A glutamine set among leucines, isoleucines and valines stood out in the site on the target, the Gerola-Olson chlorosome protein from Chlorobiaceae. The starting design, a 76-residue minibinder with three helices, hydrogen-bonded to it amid largely hydrophobic contacts. All structures and outcomes here were computed rather than measured, and real binding may differ.

Target sequence: MANETNDLAGAINGLIDTIGKLGQQQIEMLNSGIKTASDMVGPLGKTSTDLAGNLINTVNQVLQNVSSTISGNASK

Starting design: SLSPKDKRRLETIFENAKTLLEIAEIGRIIFDEAEKNGKSLRKAFIEWLKKILEKLEDKGEVFKELRDKVKALLNQ

Structure prediction before any mutation:
Amino acid sequence: MANETNDLAGAINGLIDTIGKLGQQQIEMLNSGIKTASDMVGPLGKTSTDLAGNLINTVNQVLQNVSSTISGNASK
Amino acid sequence: SLSPKDKRRLETIFENAKTLLEIAEIGRIIFDEAEKNGKSLRKAFIEWLKKILEKLEDKGEVFKELRDKVKALLNQ
């Protein structure tokens, strides 16, 4: 009975972790691209990669909000 | 100037980040509504999984692992 709720929250958090790992992979690709781009392109390349990084950071913030909502529901 | 390969890499990162943000925001909305309306966590999770699959149906190889995980969770 309590195990059903814990298993569900675990599945949801597992999905959140998978999405977060994809976001981290994008950050790693971005950092690798920044190193190459900044050597070759300068400030315009950096501005574009900063905007992409901000989007990925926003994804992580939204996922943390989802995790907090799920934790609040599970404690009820 | 950005090479065509570097430009495509940045565009791909932006597209992936946008997709991840859309998925995360859908989850936030669904779980916020479930909390407010007393909707079961299980029903909210299934709704989110279906929405994620819709968003990922025509996406590339970077989302394959997530797509497969969502399909597996829906088949439980």
């Amino acid at each position: 009975m309590a195990n059903e709720t814990n298993d569900l929250a675990g599945a949801i958090n597992g999905l959140i972790d998978t999405i977060g790992k994809l976001g981290q992979q994008q950050i790693e690709m971005l950092n690798s691209g920044i190193k190459t781009a900044s050597d070759m392109v300068g400030p315009l390349g950096k501005t574009s990669t900063d905007l992409a990084g901000n989007l990925i950071n926003t994804v992580n913030q939204v996922l943390q909000n989802v995790s907090s909502t799920i934790s609040g529901n599970a404690s009820k | 100037s950005l090479s065509p390969k570097d430009k495509r890499r940045l565009e791909t990162i932006f597209e992936n980040a946008k997709t991840l943000l859309e998925i995360a925001e859908i989850g936030r909305i669904i779980f916020d509504e479930a909390e407010k309306n007393g909707k079961s966590l299980r029903k909210a999770f299934i709704e989110w999984l279906k929405k994620i699959l819709e968003k990922l149906e025509d996406k590339g190889e970077v989302f394959k692992e997530l797509r497969d995980k969502v399909k597996a969770l829906l088949n439980q």

Each mutant was made from, and compared with, the best design so far. Residues belong to the binder unless assigned to the target.

In D6L+R28I+F31V, D6 had no steady partner, R28 lay against target V62, and F31 against target I12, V66 and I70. Computed binding went down sharply. No reliable pose emerged; one possible cause was that valine could not fill the space of the phenyl ring.

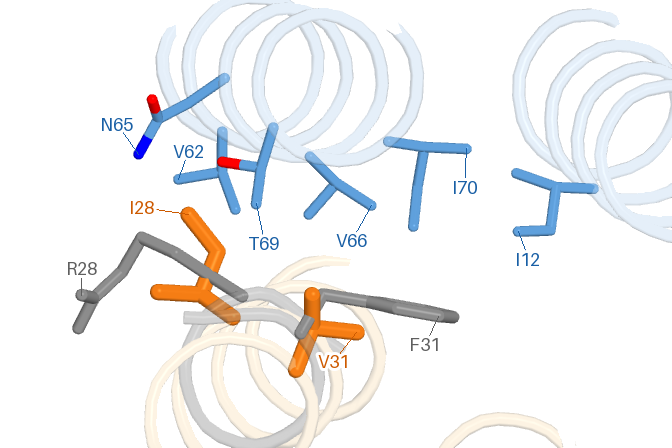
F31V and R28I near target I12, V62, V66 and I70, with old side chains gray, new ones orange and target residues blue. In every panel, a dashed line is a polar contact in that particular model; the discussion ignores those that don't recur across predictions.

L20Y+L41M replaced L20, which touched target L22 and V59, and L41, which touched target L8 and I12. The mutant was predicted to bind more weakly. Its placement was uncertain, though a bulky tyrosine with a hydroxyl may have suited those nonpolar neighbors poorly.

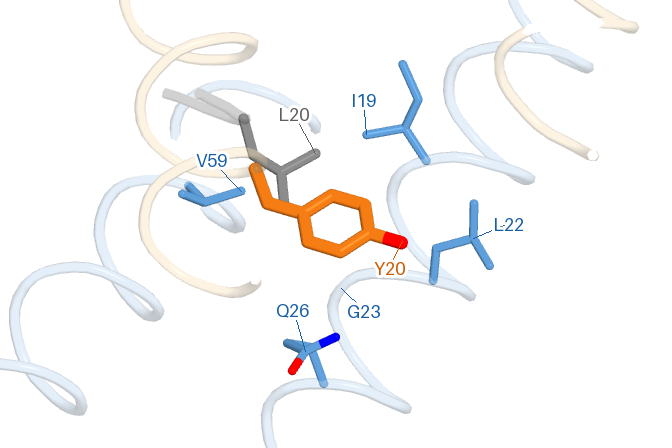
L20Y beside target I19, L22, G23 and V59.

E35R+L66N altered E35, next to target T69 and N73, and L66, which rested on target T18, I19 and L22. The pair was predicted to destabilize the complex severely. New contacts could not be assigned, but a polar amide was probably costly to bury where leucine had been.

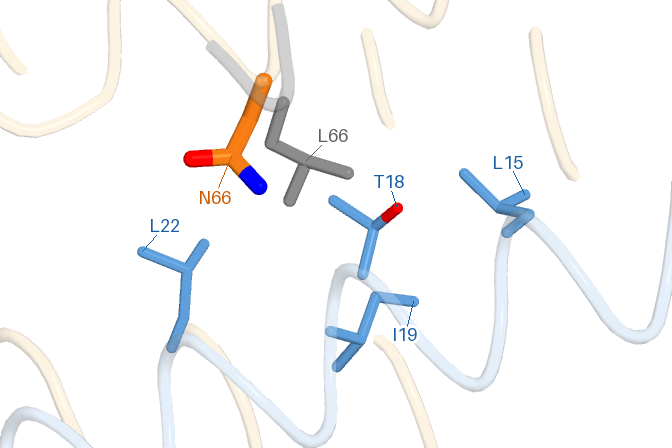
L66N, overlaid on the earlier design's pose, with target T18, I19 and L22.

Before I23V+E35D, I23 only grazed target I19, while E35 met target T69 and N73. Computed binding was essentially unchanged, and the mutations were not kept. V23 settled against target I19 and D35 formed a salt bridge with target K76, without evident net benefit.

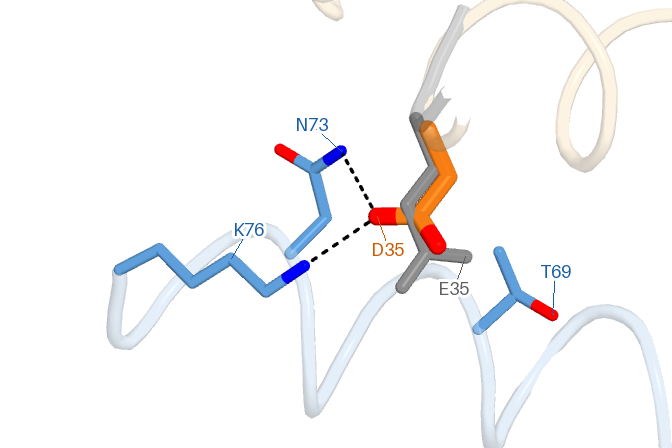
E35D with target T69, N73 and K76.

I13V+E35R shortened I13, which contacted target M29 and L30, and again replaced the glutamate beside target T69 and N73. This mutant was predicted to bind more tightly and became the best design so far. Both new residues kept the same partners, and R9 gained contact with target G33, perhaps because the smaller valine let the helix sit closer. Since E35R was tolerated here, L66N was the likelier cause of the earlier loss.

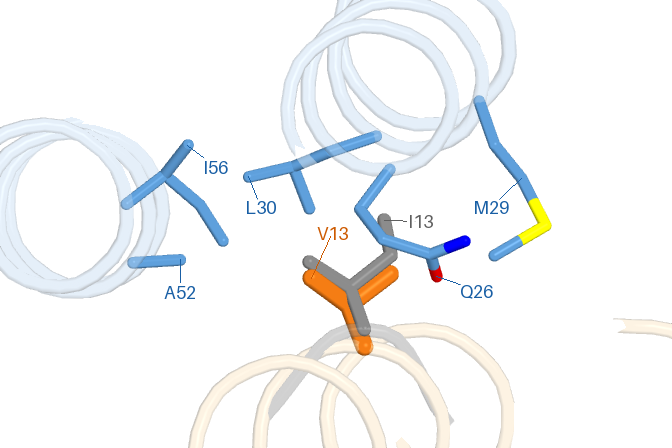
I13V near target Q26, M29 and L30.

D6M+N16S+L73W changed N16, the hydrogen-bond partner of target Q26, along with D6, which brushed target G33 and A37, and L73, which brushed target L15. The mutations were predicted to diminish binding greatly. The pose was unresolved; serine may have been too short to reach the glutamine.

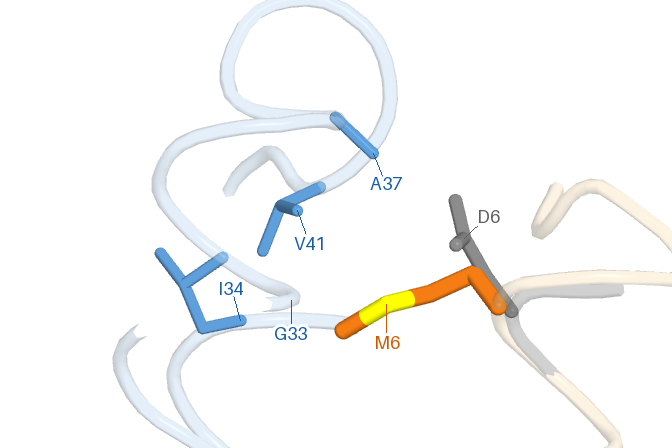
D6M near target G33, A37 and V41.

F14W+F31Y+L41F enlarged F14, on target L51 and A52, and both F31 and L41, which shared target I12 and I70. Computed binding fell steeply. No dependable arrangement was found, possibly because these patches had little room for extra bulk.

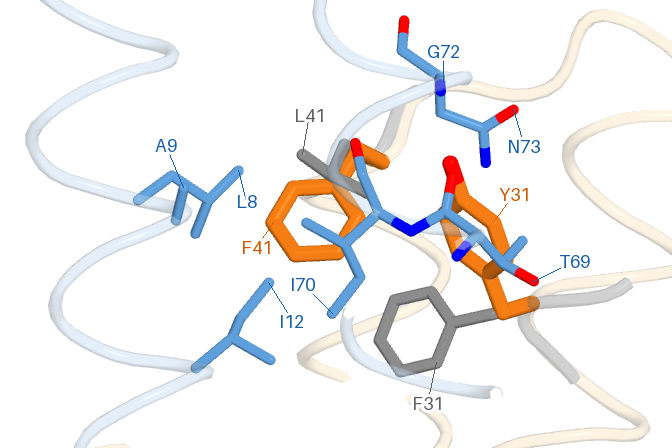
F31Y and L41F, overlaid on the earlier design's pose, with target L8, I12 and I70.

In D6T+E25L+K43S+K69E, D6 had skimmed target G33 and A37, E25 lay on target V62, K43 had no steady partner, and K69 met target L15 and T18. The combination was predicted to stabilize the complex greatly and was carried forward. T6 and the S3 backbone hydrogen-bonded to target D39, E69 to target T18, and R9 to the backbone of target M29. L25 stayed on target V62, and S43 remained unengaged. Removing a negative charge near target D39 and placing leucine against valine may both have helped, but no mutation was tested alone.

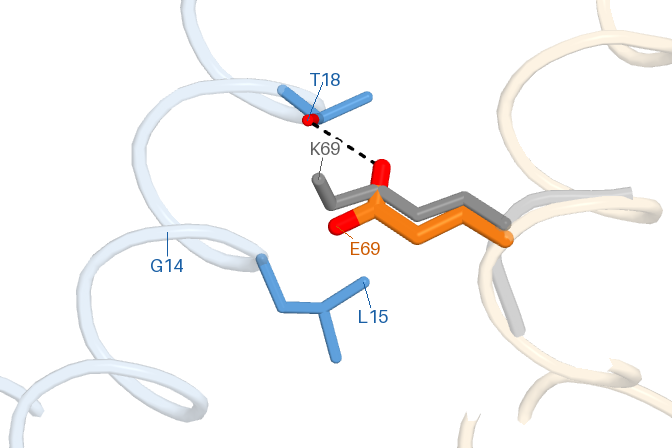
K69E with target G14, L15 and T18.

L10M+L20F exchanged the leucines touching target L30 and S48 and target L22 and V59, respectively. Computed binding went down. M10 kept its partners, while F20 also reached target I19 and G23. However, F63 and L66 lost target L22, suggesting that the ring gained contacts at the third helix's expense.

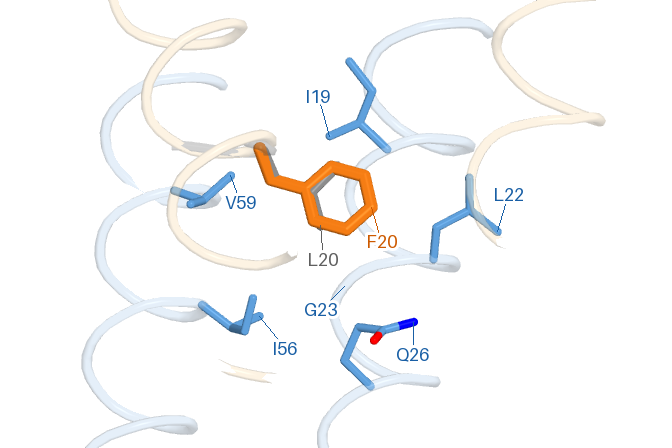
L20F among target I19, L22, G23 and V59.

L10W+A24V+A34Y+L41I involved L10 (on target L30 and S48), A24 (on target V62 and L63), the unengaged A34, and L41 (on target L8, I12 and I70). The mutant was predicted to bind far more weakly. W10 shifted to target A37, V24 added target V59, Y34 found no partner, and I41 retained only target L8. The hydrogen bonds from S3 and R9 disappeared, so added bulk may have displaced the first helix.

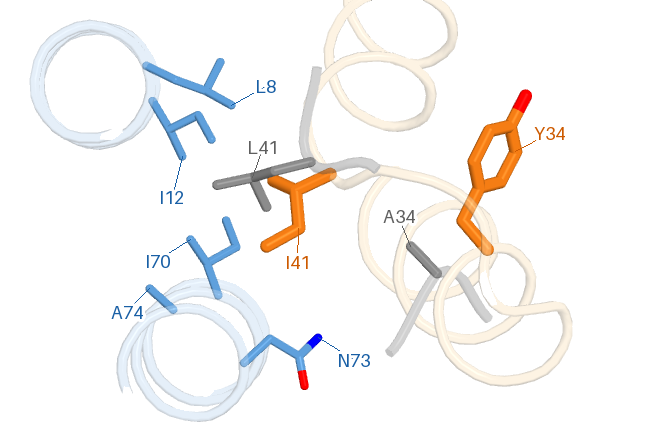
L41I and A34Y with target L8, I12 and I70.

N16H+A17I changed the asparagine bonded to target Q26 and the alanine facing target L55 and I56. A large drop in computed binding followed. H16 preserved the hydrogen bond and I17 added target Q26 and A52, while D32 lost its bond to target T69. These contacts did not readily explain so large a loss.

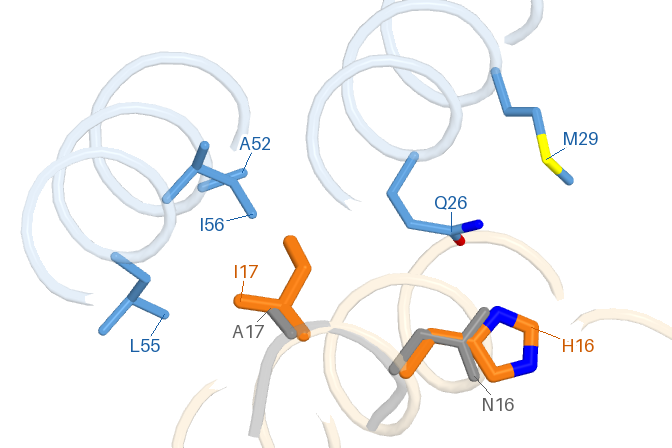
A17I and N16H near target Q26, A52, L55 and I56.

In R9S+L20M+F31Y+D32E, R9 had hydrogen-bonded to the backbone of target M29 and D32 to target T69, while L20 and F31 occupied the patches around target L22 and I70. The set was predicted to destabilize the complex strongly. It yielded no trustworthy pose, like the earlier mutant containing F31Y, hinting that a hydroxyl was unwelcome there.

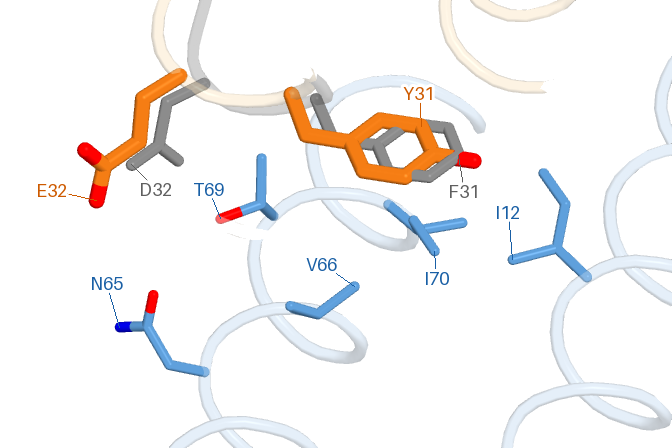
F31Y and D32E with target I12, V66, T69 and I70.

A24E+R35Y+E69H replaced A24, against target V62 and L63, R35, against target T69 and N73, and E69, bonded to target T18. Computed binding dropped far below that of the best design so far. The binder could not be placed with confidence; burying a charge at position 24 was a plausible cause.

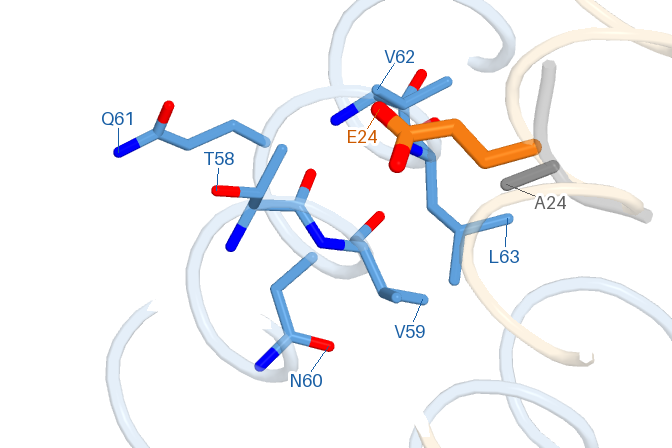
A24E, overlaid on the earlier design's pose, with target V59, V62 and L63.

L20V+R28D+R35Y+E69Y altered L20 (on target L22 and V59), R28 (on target V62), R35 (on target T69 and N73) and E69 (bonded to target T18). These changes were predicted to diminish binding severely. D28 kept its partner, but V20 lost target V59, Y35 lost target T69, and Y69 touched target T18 without a hydrogen bond. The S3 and R9 bonds also vanished, suggesting widespread loosening.

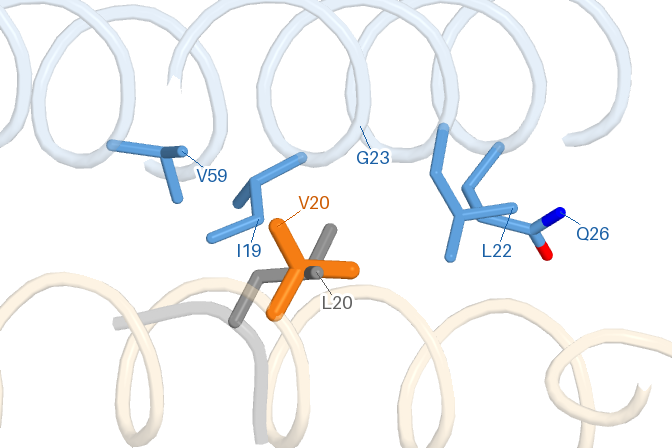
L20V with target L22, G23 and V59.

R9K+F31L changed R9, which met target M29 and G33, and F31, which spanned target I12, V66 and I70. The mutant was predicted to bind more weakly. K9 hydrogen-bonded to target S32, L31 reached only target I70, and W48 lost target I16 and I19. Leucine seemed too small to bridge the patch as phenylalanine had.

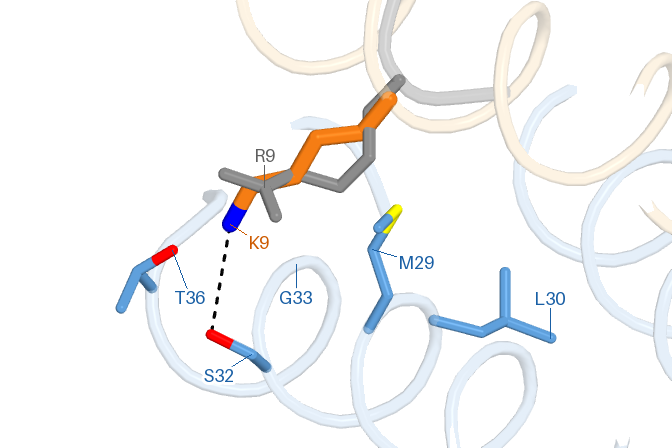
R9K near target M29, S32 and G33.

In S1H+R9M+D32R, S1 had lightly touched target D39, while R9 and D32 hydrogen-bonded to target M29 and T69, respectively. The mutations were predicted to boost binding and were retained. M9 lay between target M29 and M40, H1 had no steady partner, and R32 only grazed target N65 and T69. R28 gained a hydrogen bond to target N65, which, together with the nonpolar packing among methionines, may have outweighed the lost bonds.

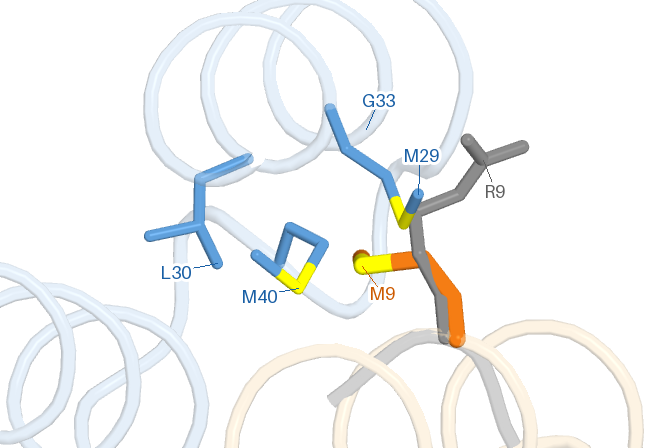
R9M with target M29, G33 and M40.

F14S+R35E+L41I+F63H replaced F14 (on target S48, L51, A52 and L55), R35 (now bonded to target S75), L41 (on target L8, I12 and I70) and F63 (on target L22). Computed binding went down greatly. S14 disengaged, E35 and H63 made only glancing contact, and I41 traded target I12 and I70 for target N73. Lost hydrophobic packing probably contributed.

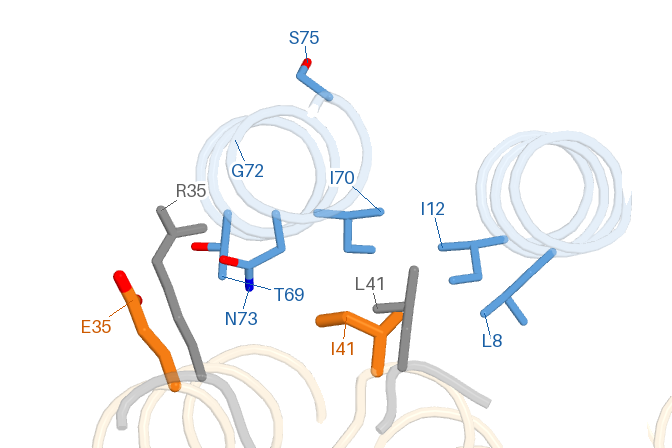
L41I and R35E near target L8, I12, I70, N73 and S75.

The best design overall carried S1H+D6T+R9M+I13V+E25L+D32R+E35R+K43S+K69E. It was predicted to bind far more tightly than the starting design, with a confidently modelled interface.

Final design: HLSPKTKRMLETVFENAKTLLEIALIGRIIFREARKNGKSLRSAFIEWLKKILEKLEDKGEVFKELRDEVKALLNQ

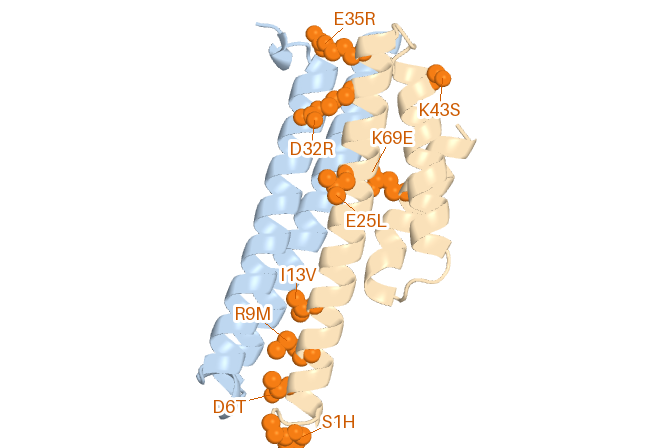
The whole final complex, with the target pale blue, the binder pale orange and side chains that differ from the start as orange spheres.

The predictions favored a broad, closely fitted hydrophobic face: F14 against target L51 and L55, L20 between target L22 and V59, F31 and L41 around target I12 and I70, and F63 and L66 on target L22. F45 and W48, never mutated, covered the target from L8 to I19. Alanine suited positions 17 and 24, while M9, V13 and L25 supplied further nonpolar contact. The favored polar residues had specific partners: S3 and T6 with target D39, N16 with target Q26, R28 with target N65, R35 with target S75, and E69 with target T18.

The predictions disfavored mutants that resized or reshaped F14, L20, F31 or L41, enlarged the interface alanines, or put polar or charged groups into the hydrophobic face. Because mutations always came in combination, each preference at a single position remained an inference.